# Editing a nanobody against a DeoR family regulator

The target is a DeoR family transcriptional regulator from Streptomyces.

Target sequence: MTREERWRRLLDLLVERDGLEVEAAAEALGVSAATIRRDLDRLAEQQLLVRTRGGAVPHGVSYELPLRYRTS

Starting nanobody, numbered sequentially along the chain: EVQLVESGGGLVRAGGSLRLSCAASLRTSSSYIFAAGWFRQDPGKEREFVAAINLITGTTSYPDSVKGRFTISKDNARNAVYLQMNNLKPEDTAVYYCAVGILEGRDAEDYAYWGQGTQVTVSS

The two are predicted to dock like this:
């Protein structure tokens, strides 16, 4: 699984569950907790989520195209 | 799925300028596109990072080789990303690729979707 694919799956989990925990994400994606923590830290650094004590919650900001399809 | 189309490449004399464009077409709301970048590649070499932009914050990043000469920018209304290249040198000759993904980074692995490339040739 590529780094980008792992990030995409993390964001899917985060949005779907309105948050995630490191251990649950590590189990779901089949990677180490350390890997998940590094990914979450990097995503938080870029303001794509907010870190919590054991995981992350969604950042309430979706500003820009071409971020997501705007379908009619 | 994301489709990227680069344009604006060509032949230019050293010291000249070019503006590359990358138009994005997004087909699904499940695609997370929060970063864009430009890379370049000479035949037989690995892709070299040229520029990145965070599409949310507008933060940009450049290697020393192009800093001060190249500028990456975005146009939300057109779903487009640009690379303004000034004071071009023969060393800038390459195929230029645009790429998009979740996080801006300096590695090609950080990006999920890539264009087909546009040739830039700088003559002395």
């Amino acid at each position: 699984m590529t780094r980008e694919e792992r990030w995409r799956r993390l964001l899917d989990l985060l949005v779907e569950r309105d948050g995630l925990e490191v251990e649950a994400a590590a189990e779901a994606l089949g990677v180490s907790a350390a890997t998940i923590r590094r990914d979450l830290d990097r995503l938080a650094e870029q303001q794509l989520l907010v870190r919590t004590r054991g995981g992350a919650v969604p950042h309430g900001v979706s500003y820009e195209l071409p971020l997501r399809y705007r379908t009619s | 799925e994301v489709q990227l189309v680069e344009s604006g490449g060509g032949l230019v004399r050293a010291g000249g300028s070019l503006r590359l464009s990358c138009a994005a077409s997004l087909r699904t709301s499940s695609s997370y596109i929060f970063a864009a970048g430009w890379f370049r590649q000479d035949p037989g070499k690995e892709r070299e990072f040229v520029a990145a932009i965070n599409l949310i914050t507008g933060t940009t990043s450049y290697p020393d080789s192009v800093k001060g000469r190249f500028t990456i920018s975005k146009d939300n209304a057109r779903n487009a990303v640009y690379l303004q290249m000034n004071n071009l040198k023969p060393e800038d000759t390459a195929v230029y690729y645009c790429a998009v993904g979740i996080l801006e980074g300096r590695d090609a692995e950080d990006y999920a979707y890539w264009g087909q490339g546009t040739q830039v040739t700088v003559s002395s």

All structures and binding effects described here are computed predictions, not laboratory measurements.

## Y32->H + Y111->S

Problem: What happens when the binder exchanges tyrosines in its CDR1 and CDR3 loops for histidine and serine?

Solution: Predicted affinity falls, and the starting design remains the incumbent. Binder Y32 lies against target R8, L11 and D12 and hydrogen-bonds to D12, while binder Y111 only grazes target E4. The candidate cannot be placed reliably. Losing Y32 seems the likelier cause, though neither edit is tested alone.

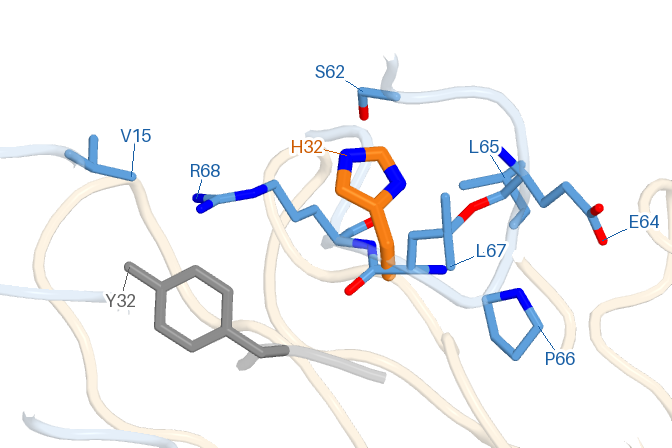
Y32->H overlaid on the incumbent's pose, with the old side chain gray, the new orange, and target residues including V15, L65 and P66 blue. Here and below, any dashes link polar atoms that lie close in one sampled model; the description keeps to bonds found in a majority of the models.

## S31->A + E109->D

Problem: Does it matter if CDR1 loses a hydroxyl and a CDR3 acid is shortened?

Solution: Predicted affinity holds level, so the incumbent stays. Binder E109 forms a salt bridge with target R3, whereas D109 merely brushes target E4, suggesting that this bridge is dispensable. Position 31 stays peripheral.

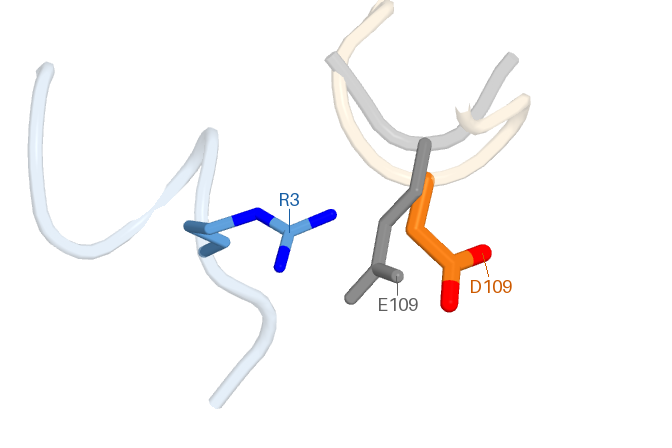
E109->D with target R3.

## F34->L + I56->D

Problem: How does the binder fare with leucine in CDR1 and aspartate in CDR2?

Solution: The pair is computed to be unfavorable and is dropped. Binder F34 rests on target L48, and binder I56 skims target L48 and E64. No dependable pose emerges for the candidate. An acid may be poorly suited beside a leucine and another acid.

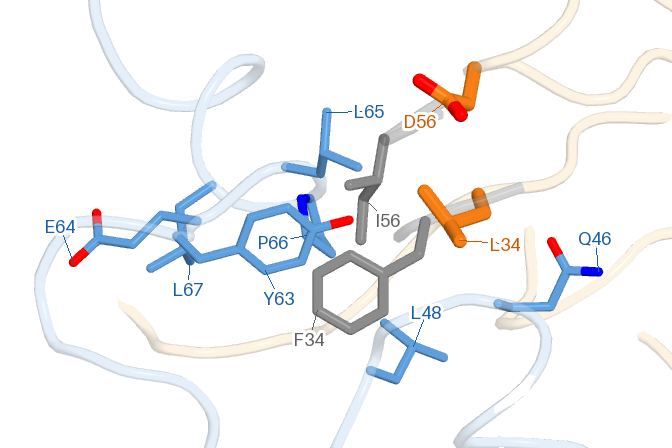
F34->L + I56->D with target L48, E64 and P66.

## R27->K + F34->W

Problem: What follows from a different basic residue and a larger ring in CDR1?

Solution: The modelled interface deteriorates, and the incumbent stands. Binder R27 hardly reaches target Y69, so suspicion falls on F34, whose place against target L48 may be too tight for tryptophan. The candidate's placement is too uncertain to confirm this.

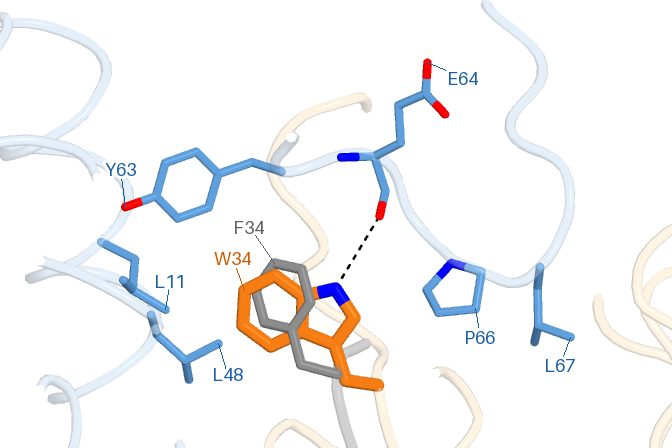
F34->W with target L11, L48 and P66.

## E104->P + A112->K

Problem: What do a proline and a lysine do in CDR3?

Solution: Predicted affinity rises sharply, and this candidate becomes the incumbent. Binder E104 only skirts target R42 and Q46, but P104 settles against Q46, whose backbone gains a hydrogen bond from binder N54. Binder K112, like the alanine, contacts target E4, now with a complementary charge, although the like-charged target R8 is close. Loop stiffening by proline and charge attraction could each contribute.

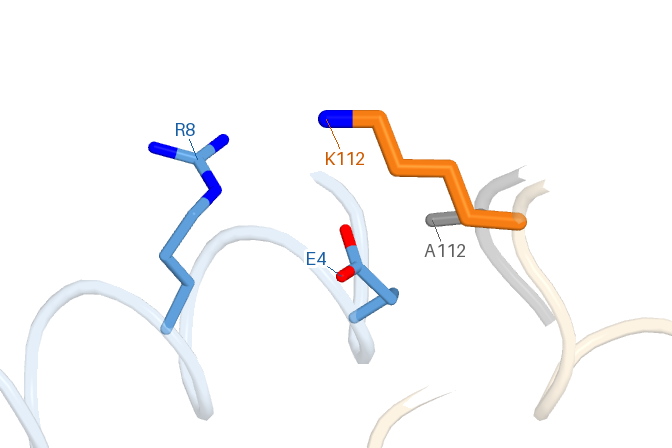
A112->K with target E4 and R8.

## S29->Y + I33->F

Problem: How does CDR1 respond to two more aromatic rings?

Solution: The edits are computed to be strongly unfavorable and are discarded. In the incumbent, S29 lightly touches target Y69, and I33 grazes target L65, P66 and L67. Such slight contacts do not explain why the candidate lacks a reliable pose; the added bulk may distort the loop.

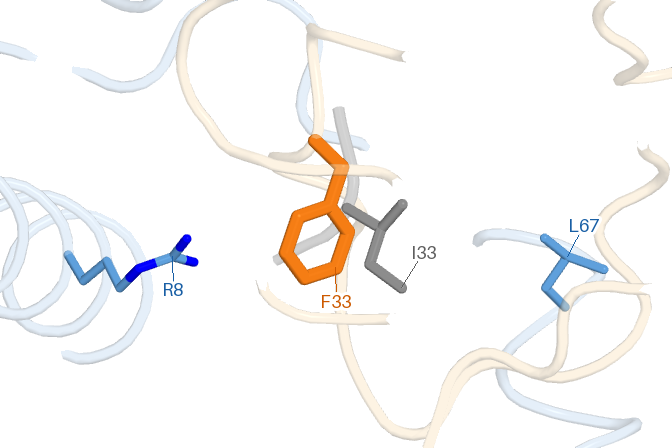
I33->F with target R8 and L67.

## P104->L + D107->Y

Problem: What if CDR3 trades proline and aspartate for leucine and tyrosine?

Solution: Predicted affinity falls steeply, so the incumbent is kept. The edits remove both the proline against target Q46 and an acid paired with target R3, and no convincing complex results. Either loss could be responsible.

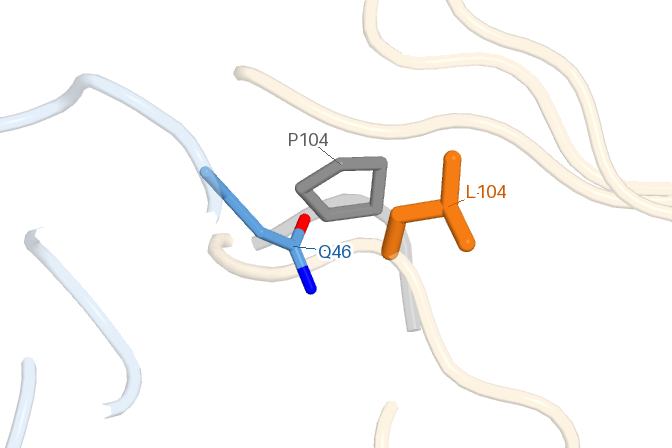
P104->L with target Q46.

## I56->V + G105->S

Problem: What comes of a smaller branched residue in CDR2 and a serine in CDR3?

Solution: The modelled interface improves, and both edits carry forward. Binder I56 brushes target L48 and S62, while V56 brushes target Q46, Q47, L48 and P66. Binder G105 just reaches target R42, but S105 has no steady partner, and binder E109 loses its bridge to target R3. These contacts leave the gain unexplained.

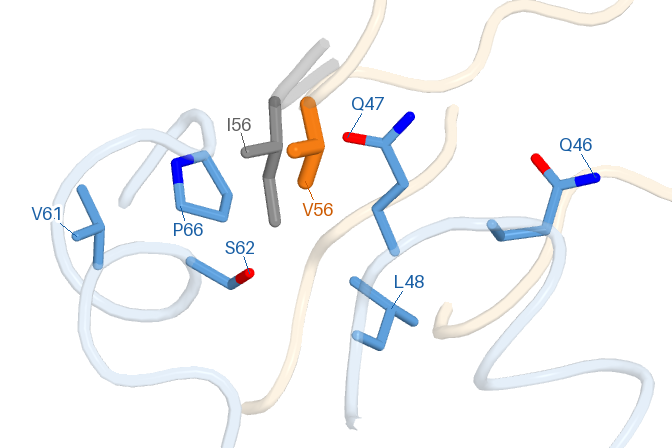
I56->V with target Q46, Q47, L48 and P66.

## V56->I + D107->E

Problem: What is the effect of restoring the CDR2 isoleucine while lengthening a CDR3 acid?

Solution: Predicted affinity is essentially unchanged, and the incumbent remains. Binder I56 sits more firmly on target L48 than valine does, but E107 keeps only a faint contact with target R3 in place of D107's salt bridge. The two effects may cancel.

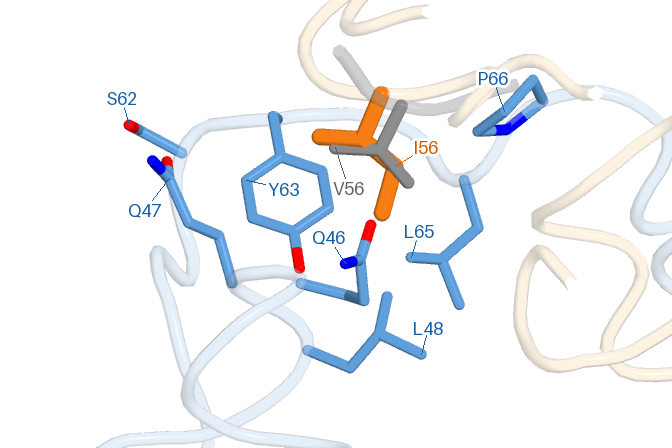
V56->I with target Q46, L48 and P66.

## V56->Y + D110->N

Problem: How do a tyrosine in CDR2 and an amide in CDR3 perform?

Solution: The modelled interface deteriorates severely, and neither edit is kept. Binder D110 pairs with target R3 and leans on target W7, and asparagine lacks the charge for that pairing. Tyrosine might also crowd the spot where V56 skims target L48. Without a trustworthy pose, both explanations stay open.

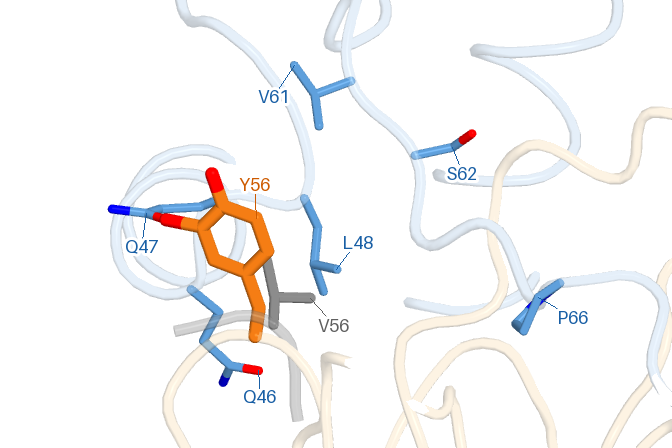
V56->Y with target Q46, Q47 and L48.

## S31->G + I102->S

Problem: What happens with smaller residues in both CDR1 and CDR3?

Solution: This candidate is computed to be highly unfavorable and is set aside. Binder S31 scarcely meets target R8, but binder I102 nestles against target W7, R8 and L11. The candidate has no settled placement, plausibly because a small, polar serine cannot cover that largely nonpolar patch.

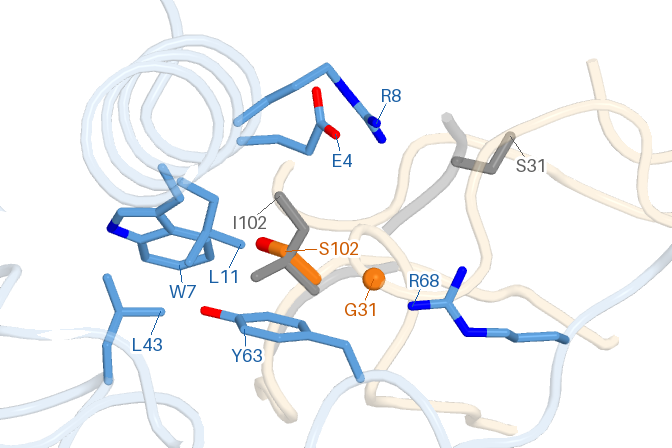
S31->G + I102->S overlaid on the incumbent's pose, with target W7, R8 and L11.

## Y32->L + L103->T

Problem: Where do leucine in CDR1 and threonine in CDR3 leave the design?

Solution: Predicted affinity falls far below that of the incumbent, which stays. Leucine cannot reproduce Y32's hydrogen bond to target D12, and threonine offers less nonpolar surface than L103 lays against target W7, R42, L43 and Q46. The pose becomes uncertain, and either edit may be at fault.

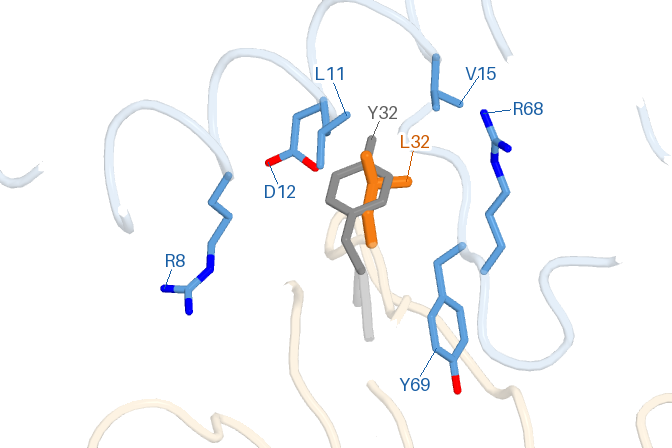
Y32->L with target R8, L11 and D12.

## Y32->W + N54->S

Problem: What results from tryptophan in CDR1 and serine in CDR2?

Solution: The pair is computed to be favorable, giving a new incumbent. Binder W32 keeps tyrosine's contacts with target R8 and L11, still hydrogen-bonds to target D12, and reaches target V15. Binder S54 retains a hydrogen bond to target Q46 but gives up asparagine's bond to its backbone. Binder T57 now touches and hydrogen-bonds to Q46, and binder F34 gains target L11. Both the broader ring and the CDR2 rearrangement may help.

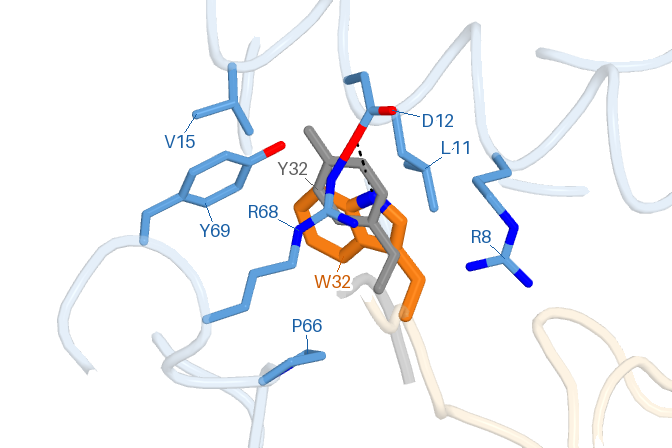
Y32->W with target R8, L11, D12 and V15.

## S31->D + F34->L

Problem: How does CDR1 do with an added acid and one ring fewer?

Solution: The modelled interface is about as good as before, so the incumbent holds. Binder D31 turns serine's glancing contact with target R8 into a salt bridge. Binder L34 keeps target L48, L65 and P66 but loses target L11. Leucine's acceptability here hints that I56->D drives the earlier F34->L + I56->D result, though the backgrounds differ.

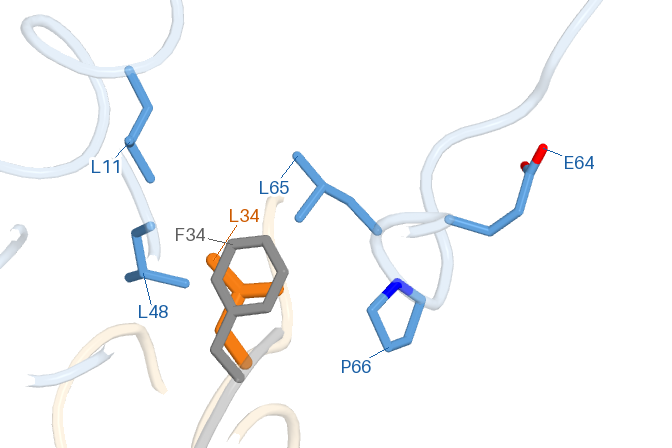
F34->L with target L11, L48, L65 and P66.

## T28->N + S29->T

Problem: What do two neighboring polar swaps in CDR1 change?

Solution: Predicted affinity barely moves, and the edits are not adopted. Position 28 has no stable partner either way, and position 29 shifts a faint contact from target T71 to Y69. Binder W32 gains target R70, while binder K112 stops resting on target R8.

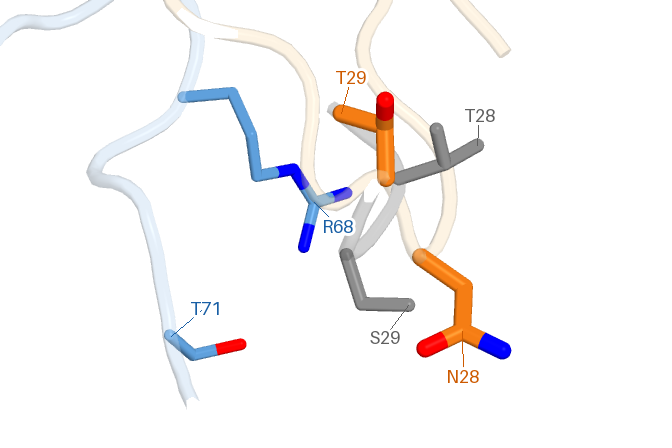
T28->N + S29->T with target R68 and T71.

## S54->H + T57->N

Problem: What happens when CDR2 takes histidine and asparagine?

Solution: The modelled interface deteriorates greatly, leaving the incumbent in place. Binder H54 presses on target Q46 and bonds to its backbone, replacing serine's hydrogen bond. Binder N57 only grazes target Q47, losing T57's hydrogen bond to Q46 and its close fit against both glutamines. Binder L103 gains target L48, but binder F34 loses target L11. Disturbance around Q46 is a plausible cause.

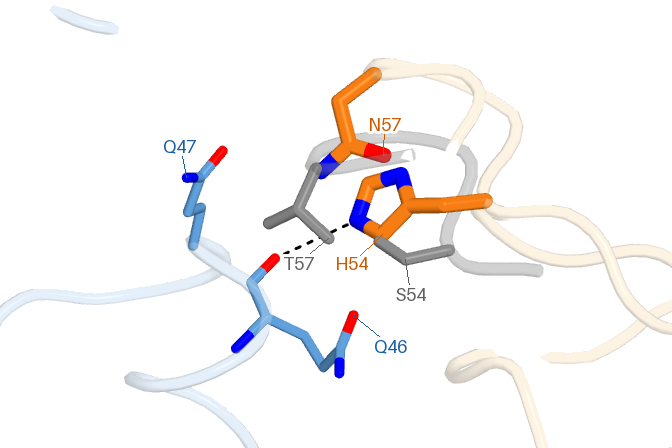
S54->H + T57->N with target Q46 and Q47.

## What this target wants from a binder

The best design carries Y32->W + N54->S + I56->V + E104->P + G105->S + A112->K. Its interface is modelled with confidence, and its predicted affinity is far above the starting design's.

Final sequence: EVQLVESGGGLVRAGGSLRLSCAASLRTSSSWIFAAGWFRQDPGKEREFVAAISLVTGTTSYPDSVKGRFTISKDNARNAVYLQMNNLKPEDTAVYYCAVGILPSRDAEDYKYWGQGTQVTVSS

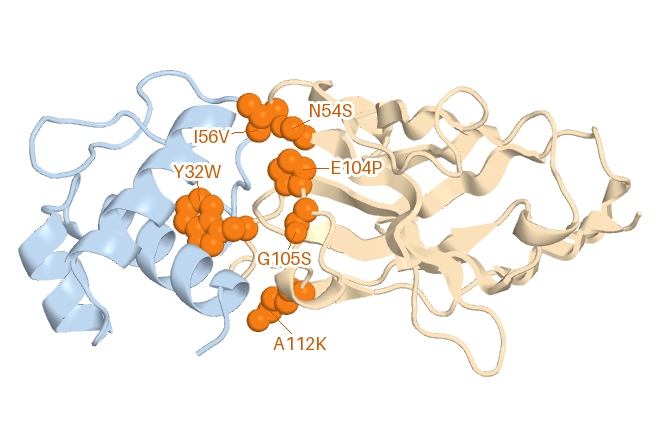
The final complex, with the target pale blue, the binder pale orange, and side chains that differ from the start as orange spheres.

The predictions favor a nonpolar core: binder I102 and L103 over target W7, L11 and L43, and binder F34 on target L11, L48, L65 and P66. At binder position 32 they favor a large aromatic that can hydrogen-bond to target D12.

Around that core, they favor small hydroxyl residues at binder positions 54 and 57 and proline at 104, all meeting target Q46, plus a compact hydrophobic residue at 56. Binder aspartates 107 and 110 pair with target R3, and binder K112 lies against target E4.

They disfavor small polar residues at binder positions 102 and 103, losing the acids at 107 and 110, extra bulk at 29, 33, 34 or 54, and aspartate or tyrosine at 56. Because every candidate pairs two edits, each single-position preference remains an inference.